Student: The target is a SunI-like PH domain-containing sublancin immunity protein from Bacillaceae, with this sequence: MDVKVKENGDTITIKWLLSKIEIPKKDIVNVYEASEYGGDSSVTHRIGQPYARADRVIIETNEDKYLINTNNGARILEILRKSN

The starting binder is a nanobody: QVQLQESGGGLVQPGGSLRLSCAASGSISDAILIGWYRQAPGKQREPVAISIGVDSTLYAEPVKGRFTISRDNAQNKVYLQMNSLKPEDTAVYYCWLTDSRGFRDSWGQGTQVTVSS

Predicted starting complex, target first:
């Protein structure tokens, strides 16, 4: 089961397994693919299965840095960037 | 916030074994992901062995068949049994988890494993 990301009005919802978080769009400062293997100590939240071949999408907010491990990084980036 | 404390690191010869332990200050039964990362000199910290959800396990390819993660929810401990150690396994090993309420990371301070003849 992969991470699911969707836009709900003014928020981004990230779900994995039976848990979710919501990030207000206004809090998002930057969104990009990580070029590194995901050991970054500045990351505050890790969502999804952290296997070596996963796509890695970063969401930076004013206070936190979220790393999403996913098989669908391109689609998730599309969703996040269209919300811009 | 759960605090994590690793132990069991040390110096071992190639082919040897070590067992790492991680003691948690609270319940680990709510952890979604719990396991071990490592960081070798000059390299990025990388996942090694991770217990996912109820009974799924992920091992990094270089350690498959040699390392085994296990956990004792009653004692709030996680273990990494490391067999057939190679010089390439030399690193600081970190215990790590995320919980079900927000995926927030908790890290231990690390324990050094050195594999050298």
């Amino acid at each position: 089961m992969d991470v699911k990301v969707k836009e709900n009005g003014d928020t981004i919802t990230i779900k994995w397994l039976l848990s979710k978080i919501e990030i207000p769009k206004k809090d998002i400062v930057n969104v990009y693919e990580a070029s590194e293997y995901g050991g970054d100590s500045s990351v505050t939240h890790r969502i999804g299965q952290p296997y070596a071949r996963a796509d890695r999408v970063i969401i930076e907010t004013n206070e936190d840095k979220y790393l999403i491990n996913t098989n669908n990084g391109a689609r998730i980036l599309e969703i996040l960037r269209k919300s811009n | 916030q759960v605090q994590l404390q690793e132990s069991g690191g040390g110096l071992v010869q190639p082919g040897g074994s070590l067992r790492l332990s991680c003691a948690a200050s609270g319940s680990i039964s709510d952890a979604i992901l719990i396991g071990w990362y490592r960081q070798a000199p000059g390299k990025q910290r990388e996942p090694v062995a991770i217990s996912i959800g109820v009974d799924s396990t992920l091992y990094a390819e270089p350690v498959k068949g040699r390392f085994t993660i296990s956990r004792d929810n009653a004692q709030n401990k996680v273990y990494l049994q490391m067999n057939s150690l190679k010089p390439e396994d030399t690193a600081v090993y970190y215990c790590w988890l995320t919980d079900s309420r927000g995926f927030r990371d908790s890290w231990g301070q690390g324990t050094q494993v050195t594999v050298s003849s």

How does it sit?

Tutor: The structures are predicted, and changes in binding are judged by a computed score, not by experiment. Numbering is sequential along each chain, with no antibody scheme.

In the binder's CDR3, F103 lies against target W16, S19, K20, I21 and I47, while D105 and W96 meet target R46. From CDR1, I32 and L33 rest on target W16. From CDR2, I50, I52 and L58 cover the target loop from Q49 to Y51, and framework residues reach target E36, Y37 and G39. This design is our initial reference, the best so far, on which each candidate is built.

Student: Every substitution I name is in the binder. How does L58->Q in CDR2 fare?

Tutor: It scores far below the reference. L58 packs against target P50 and Y51, but with glutamine the complex cannot be placed reliably. A polar amide is probably a poor partner for those two rings.

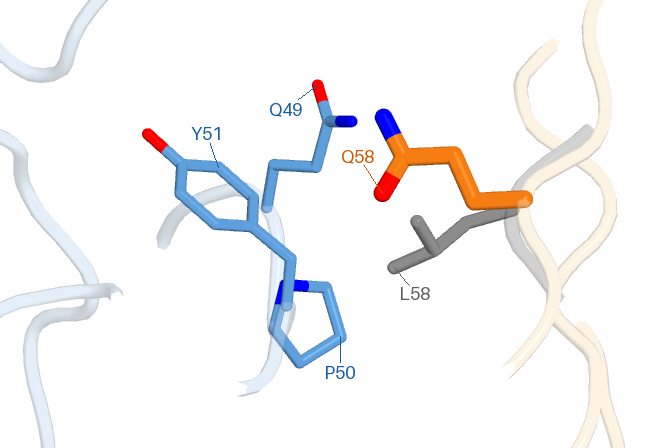
L58->Q laid onto the reference pose near target Q49, P50 and Y51, with the old side chain gray, the new one orange and target residues blue. In every panel, a dashed line is a polar contact in that particular model; the text goes by what most predictions agree on, which may be fewer bonds.

Student: What about D105->E in CDR3?

Tutor: That candidate is inferior by the score. D105 forms a salt bridge with target R46 and a backbone-to-backbone hydrogen bond with target T44. Glutamate yields no dependable pose. It keeps the charge, so its extra methylene is the likely difficulty.

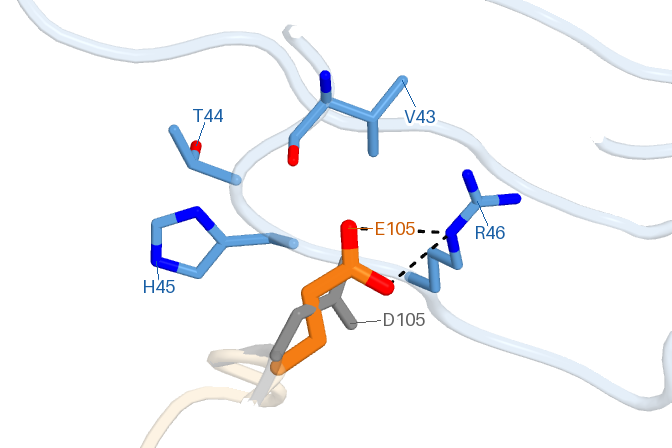
D105->E beside target V43, T44, H45 and R46.

Student: And I50->V with L58->F, both in CDR2?

Tutor: The pair scores above the reference and is carried forward. The smaller V50 still touches target P50, while F58 lies against target Y51, where leucine reaches both P50 and Y51. An aromatic ring may suit the tyrosine, though neither substitution can be credited separately.

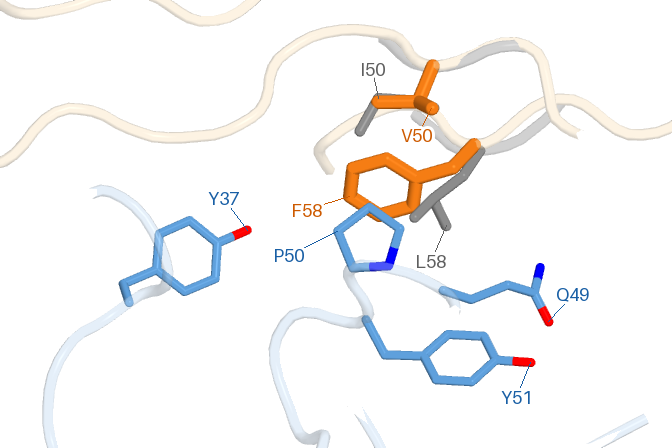
I50->V and L58->F with target Y37, Q49, P50 and Y51.

Student: What happens with R104->V in CDR3?

Tutor: It falls far below the reference. R104 rests on target H45 and, in this reference, forms a salt bridge with target D64. The valine candidate has no trustworthy pose, plausibly because a short, neutral side chain cannot supply that charge pair.

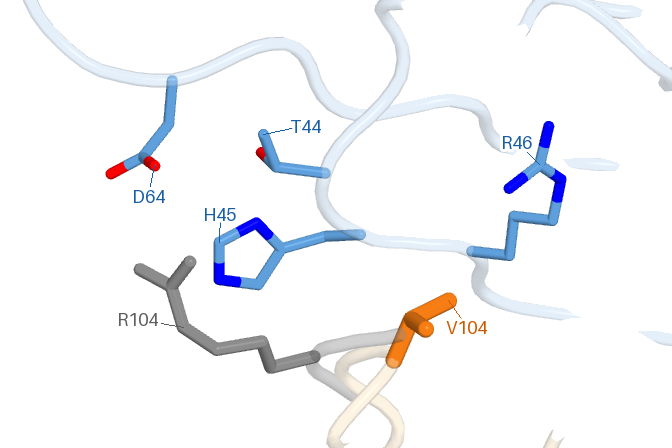
R104->V laid onto the reference pose near target T44, H45, R46 and D64.

Student: How about S100->R and G102->E in the same loop?

Tutor: Together they are superior by the score, and both join the reference. Position 100 keeps its backbone hydrogen bond to target S19, and position 102 still only grazes target I21 and H45. Binder I32 gains contact with target L17, but the contacts at the substituted positions do not explain the improvement.

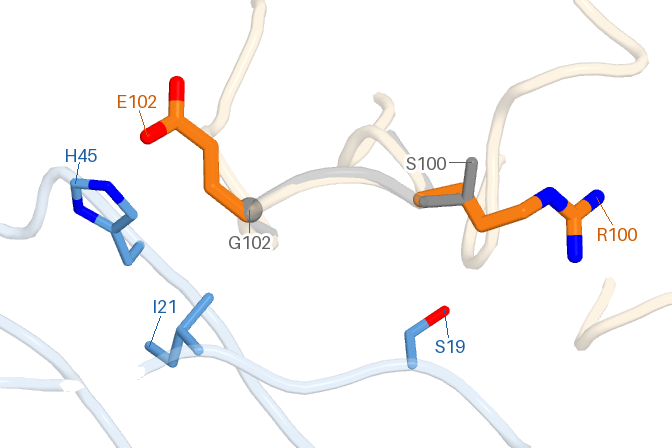
S100->R and G102->E near target S19, I21 and H45.

Student: What does F103->Y do alongside D105->E?

Tutor: This candidate scores far below the reference. F103 nestles among target W16, S19, I21 and I47 and bonds backbone to backbone with target R46, which D105 also holds. With both replaced, the placement becomes uncertain. A hydroxyl may fit badly in that largely nonpolar site, but D105->E is unfavorable alone, so tyrosine's share is unknown.

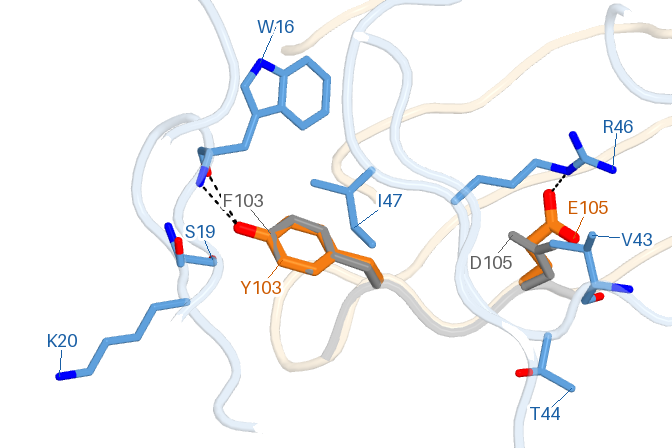
F103->Y and D105->E with target W16, S19, K20, T44, R46 and I47.

Student: And R101->T, also in CDR3?

Tutor: It scores level with the reference, which stays as it is. Arginine and threonine both merely brush target K20 and I21, suggesting that this side chain contributes little.

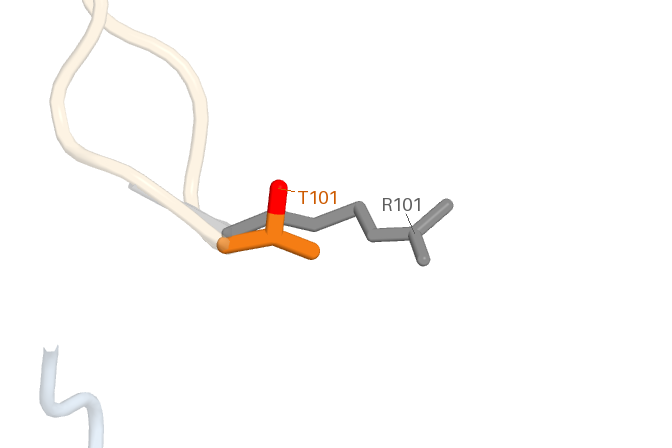
R101->T, with no target residue close enough to be drawn.

Student: Where does R104->S land?

Tutor: Below the reference. Serine gives up the salt bridge to target D64 and hardly reaches target T44 and H45. Binder F58 also loses its packing on target Y51. A new backbone hydrogen bond between binder R45 and target G39 apparently does not compensate.

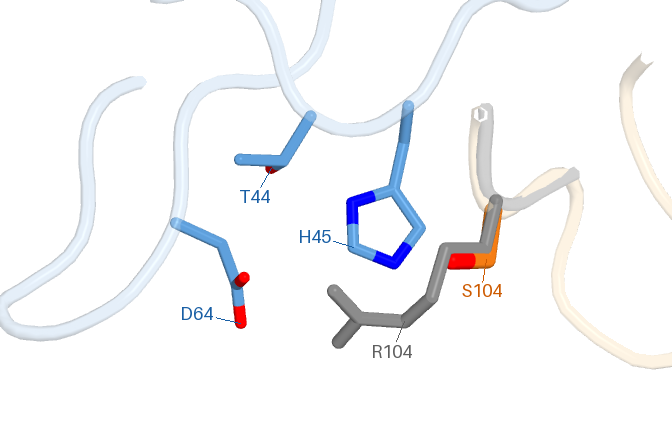
R104->S near target T44, H45 and D64.

Student: Suppose Y59->L in CDR2 accompanies R104->V.

Tutor: The combination is inferior by the score. Position 59 has no lasting target contact either way. V104 retains packing on target H45, and binder Y37 picks up target G39, but the bridge to target D64 is gone. That missing charge pair is a plausible common cause for the results at 104, although Y59->L may contribute here.

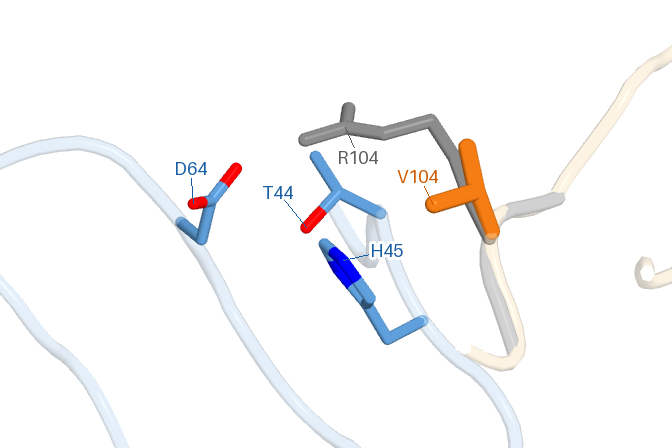
R104->V near target T44, H45 and D64.

Student: How does D105->E alone do on the present reference?

Tutor: It scores far below it. Yet glutamate keeps the backbone bond to target T44, the packing on target T44, H45 and R46, and the salt bridge to R46. The contacts do not account for the drop. Perhaps the longer side chain makes them only with some strain.

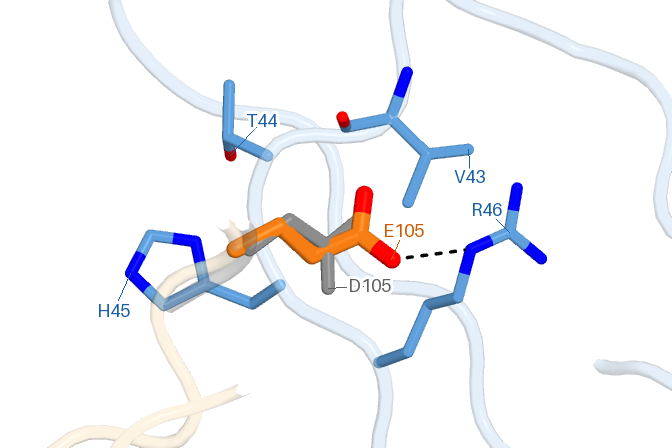
D105->E beside target V43, T44, H45 and R46.

Student: What about I52->D in CDR2?

Tutor: It scores above the reference and is kept. I52 packs on target W16 and Q49, whereas aspartate only skims target L17 and Q49. Meanwhile, binder L33 gains packing on Q49. Aspartate makes no salt bridge, so the benefit may be indirect, with a smaller residue letting CDR1 settle against the target.

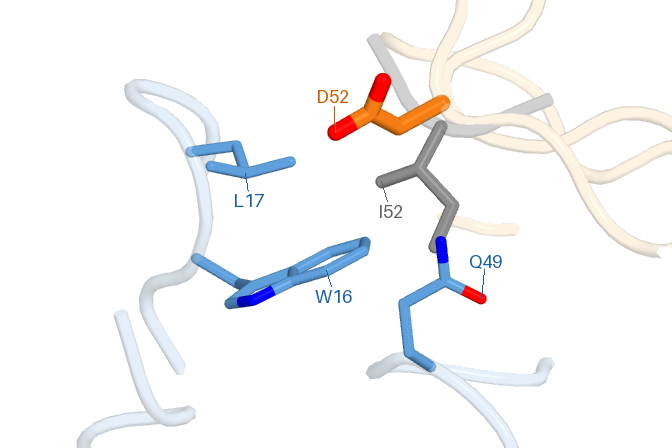
I52->D near target W16, L17 and Q49.

Student: And S56->L, further along CDR2?

Tutor: By the score, that is inferior. Serine has only a glancing contact with target Q49 and Y51. Leucine packs on Q49, but binder L33 loses its own contact there. The two leucines may compete for one surface, so an added contact need not be a net gain.

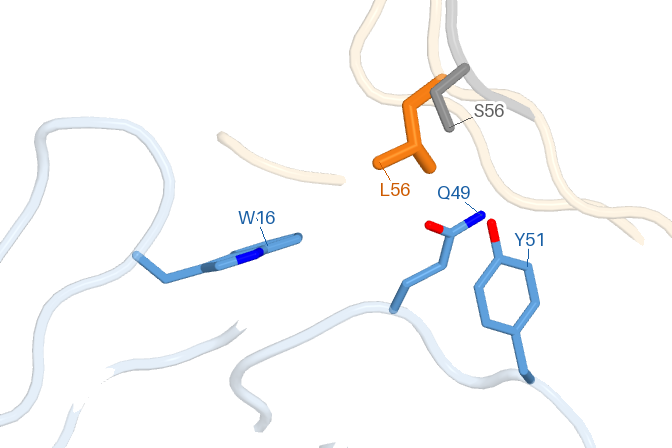
S56->L near target W16, Q49 and Y51.

Student: What comes of F103->Q in CDR3?

Tutor: A score far below the reference. Glutamine hydrogen-bonds to the backbone of target K20 and still touches target I21, but loses phenylalanine's other packing and its backbone bond with target R46. Binder I32 shifts from target L17 to S19, L33 leaves target Q49, and R100 loses its bond to target S19. These widespread changes suggest that the phenyl ring anchors the surrounding loops.

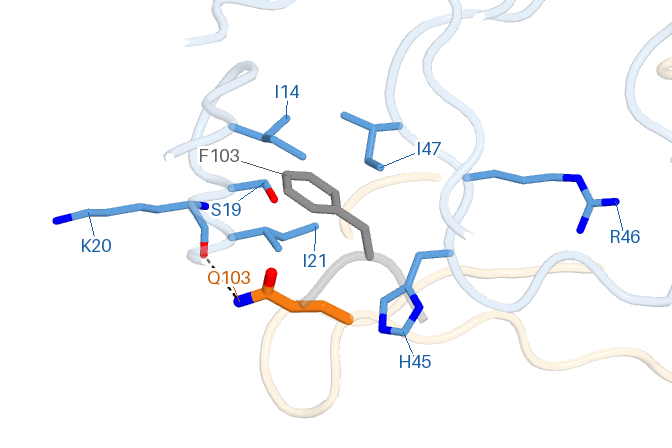
F103->Q among target I14, S19, K20, I21, R46 and I47.

Student: How do F58->K and E102->G fare together?

Tutor: They are far inferior by the score. F58 covers target P50 and Y51 in this reference, while lysine lies along target Q49 and Y51. Position 102 stays marginal, and binder R45 gains a backbone bond with target G39. Like the result with Q58, this fits a preference for a hydrophobic residue at 58, though restoring the flexible glycine could also matter.

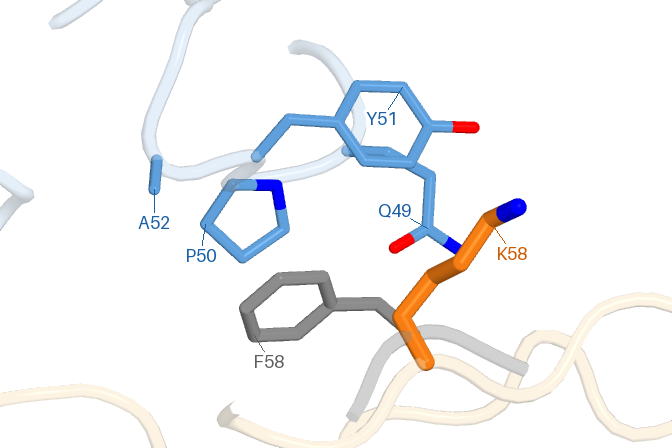
F58->K near target Q49, P50, Y51 and A52.

Student: What about D105->Q?

Tutor: Glutamine scores below the reference. It keeps the backbone bond with target T44 and adds a hydrogen bond to the backbone of target V43. However, the salt bridge to target R46 becomes an ordinary hydrogen bond, and the bond to R46's backbone and the packing on target T44 and H45 disappear. Glutamine shares glutamate's length, which again points to reach as a problem.

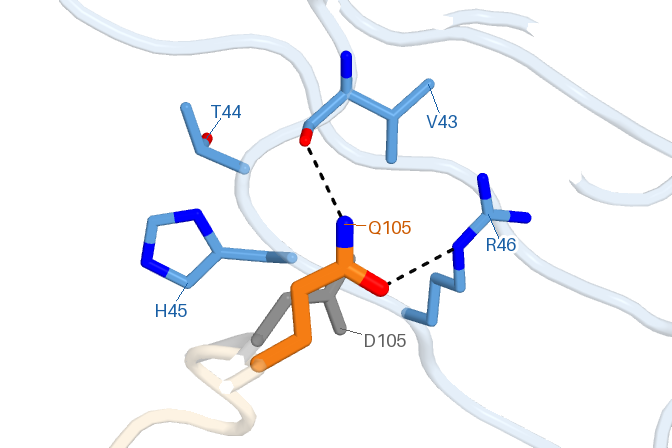
D105->Q beside target V43, T44, H45 and R46.

Student: And F103->D with D105->S?

Tutor: That pair ends up far below the reference, with no reliable pose to inspect. It puts a charge where the phenyl ring meets target W16, I21 and I47, and removes the carboxylate that pairs with target R46. Either could be damaging, and their effects cannot be separated.

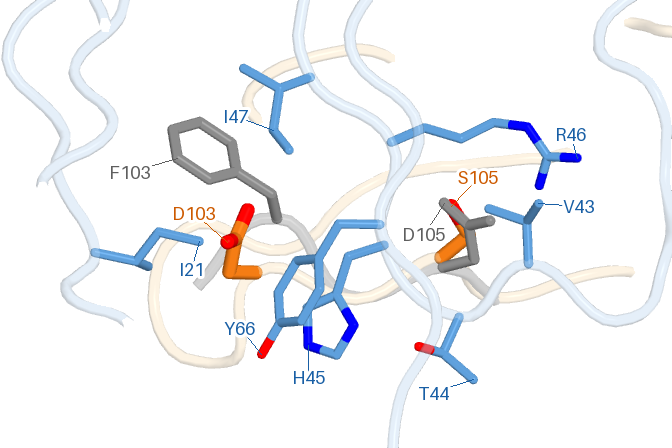
F103->D and D105->S laid onto the reference pose near target I21, T44, H45, R46 and I47.

Student: What of W96->D with D105->N, both in CDR3?

Tutor: They score about the same as the reference and are not adopted. W96 packs on target R46, which D96 scarcely reaches. N105 keeps the backbone bond with target T44 and hydrogen-bonds to R46 in place of the salt bridge. Binder Y37 and R45 both gain contacts with target G39. Asparagine may be tolerated because it matches aspartate's length, but the nearby charge of D96 or the framework contacts could be compensating.

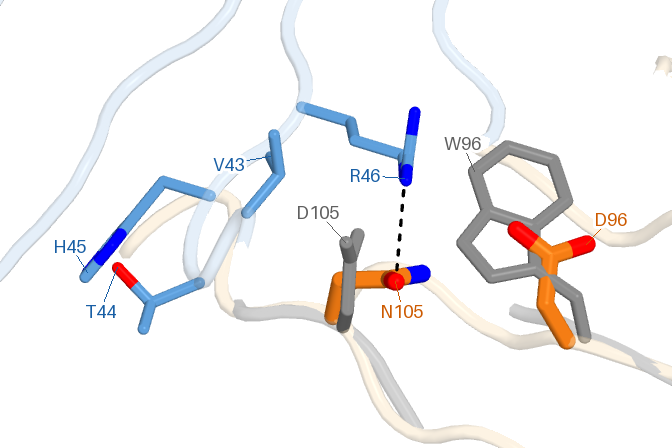
W96->D and D105->N near target V43, T44, H45 and R46.

Student: Which design is best overall?

Tutor: The reference carrying I50->V, I52->D, L58->F, S100->R and G102->E. It scores far above the start, and its interface is predicted with confidence, though actual binding is unknown. Its sequence is: QVQLQESGGGLVQPGGSLRLSCAASGSISDAILIGWYRQAPGKQREPVAVSDGVDSTFYAEPVKGRFTISRDNAQNKVYLQMNSLKPEDTAVYYCWLTDRREFRDSWGQGTQVTVSS

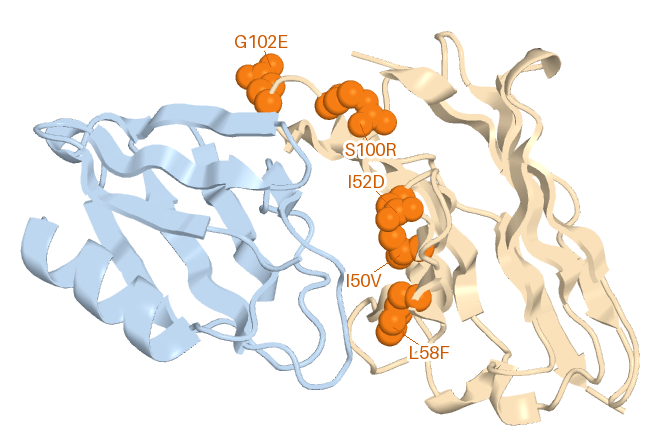
The whole final complex, with the target pale blue, the binder pale orange and side chains that differ from the start as orange spheres.

Student: So what does this target want from a binder?

Tutor: The predictions favor an interface centered on CDR3. Phenylalanine at binder 103 fits among target W16, S19, K20, I21 and I47. Arginine at 104 supplies a long, positive side chain for target H45 and D64. At 105 they favor a short side chain, with aspartate the best supported, to engage target T44 and R46.

Around that center, they favor a hydrophobic residue such as phenylalanine at binder 58 against target P50 and Y51, with valine at 50 alongside. They also prefer aspartate to isoleucine at 52 and serine to leucine at 56, perhaps leaving room for binder I32 and L33 on target W16, L17 and Q49. R100 and E102 are supported only as a pair, while 101 tolerates threonine.

For predicted binding, the things to avoid are polar or charged replacements at 58 and 103, loss of the arginine at 104, added bulk at 56, and a longer side chain at 105, even one that keeps the charge.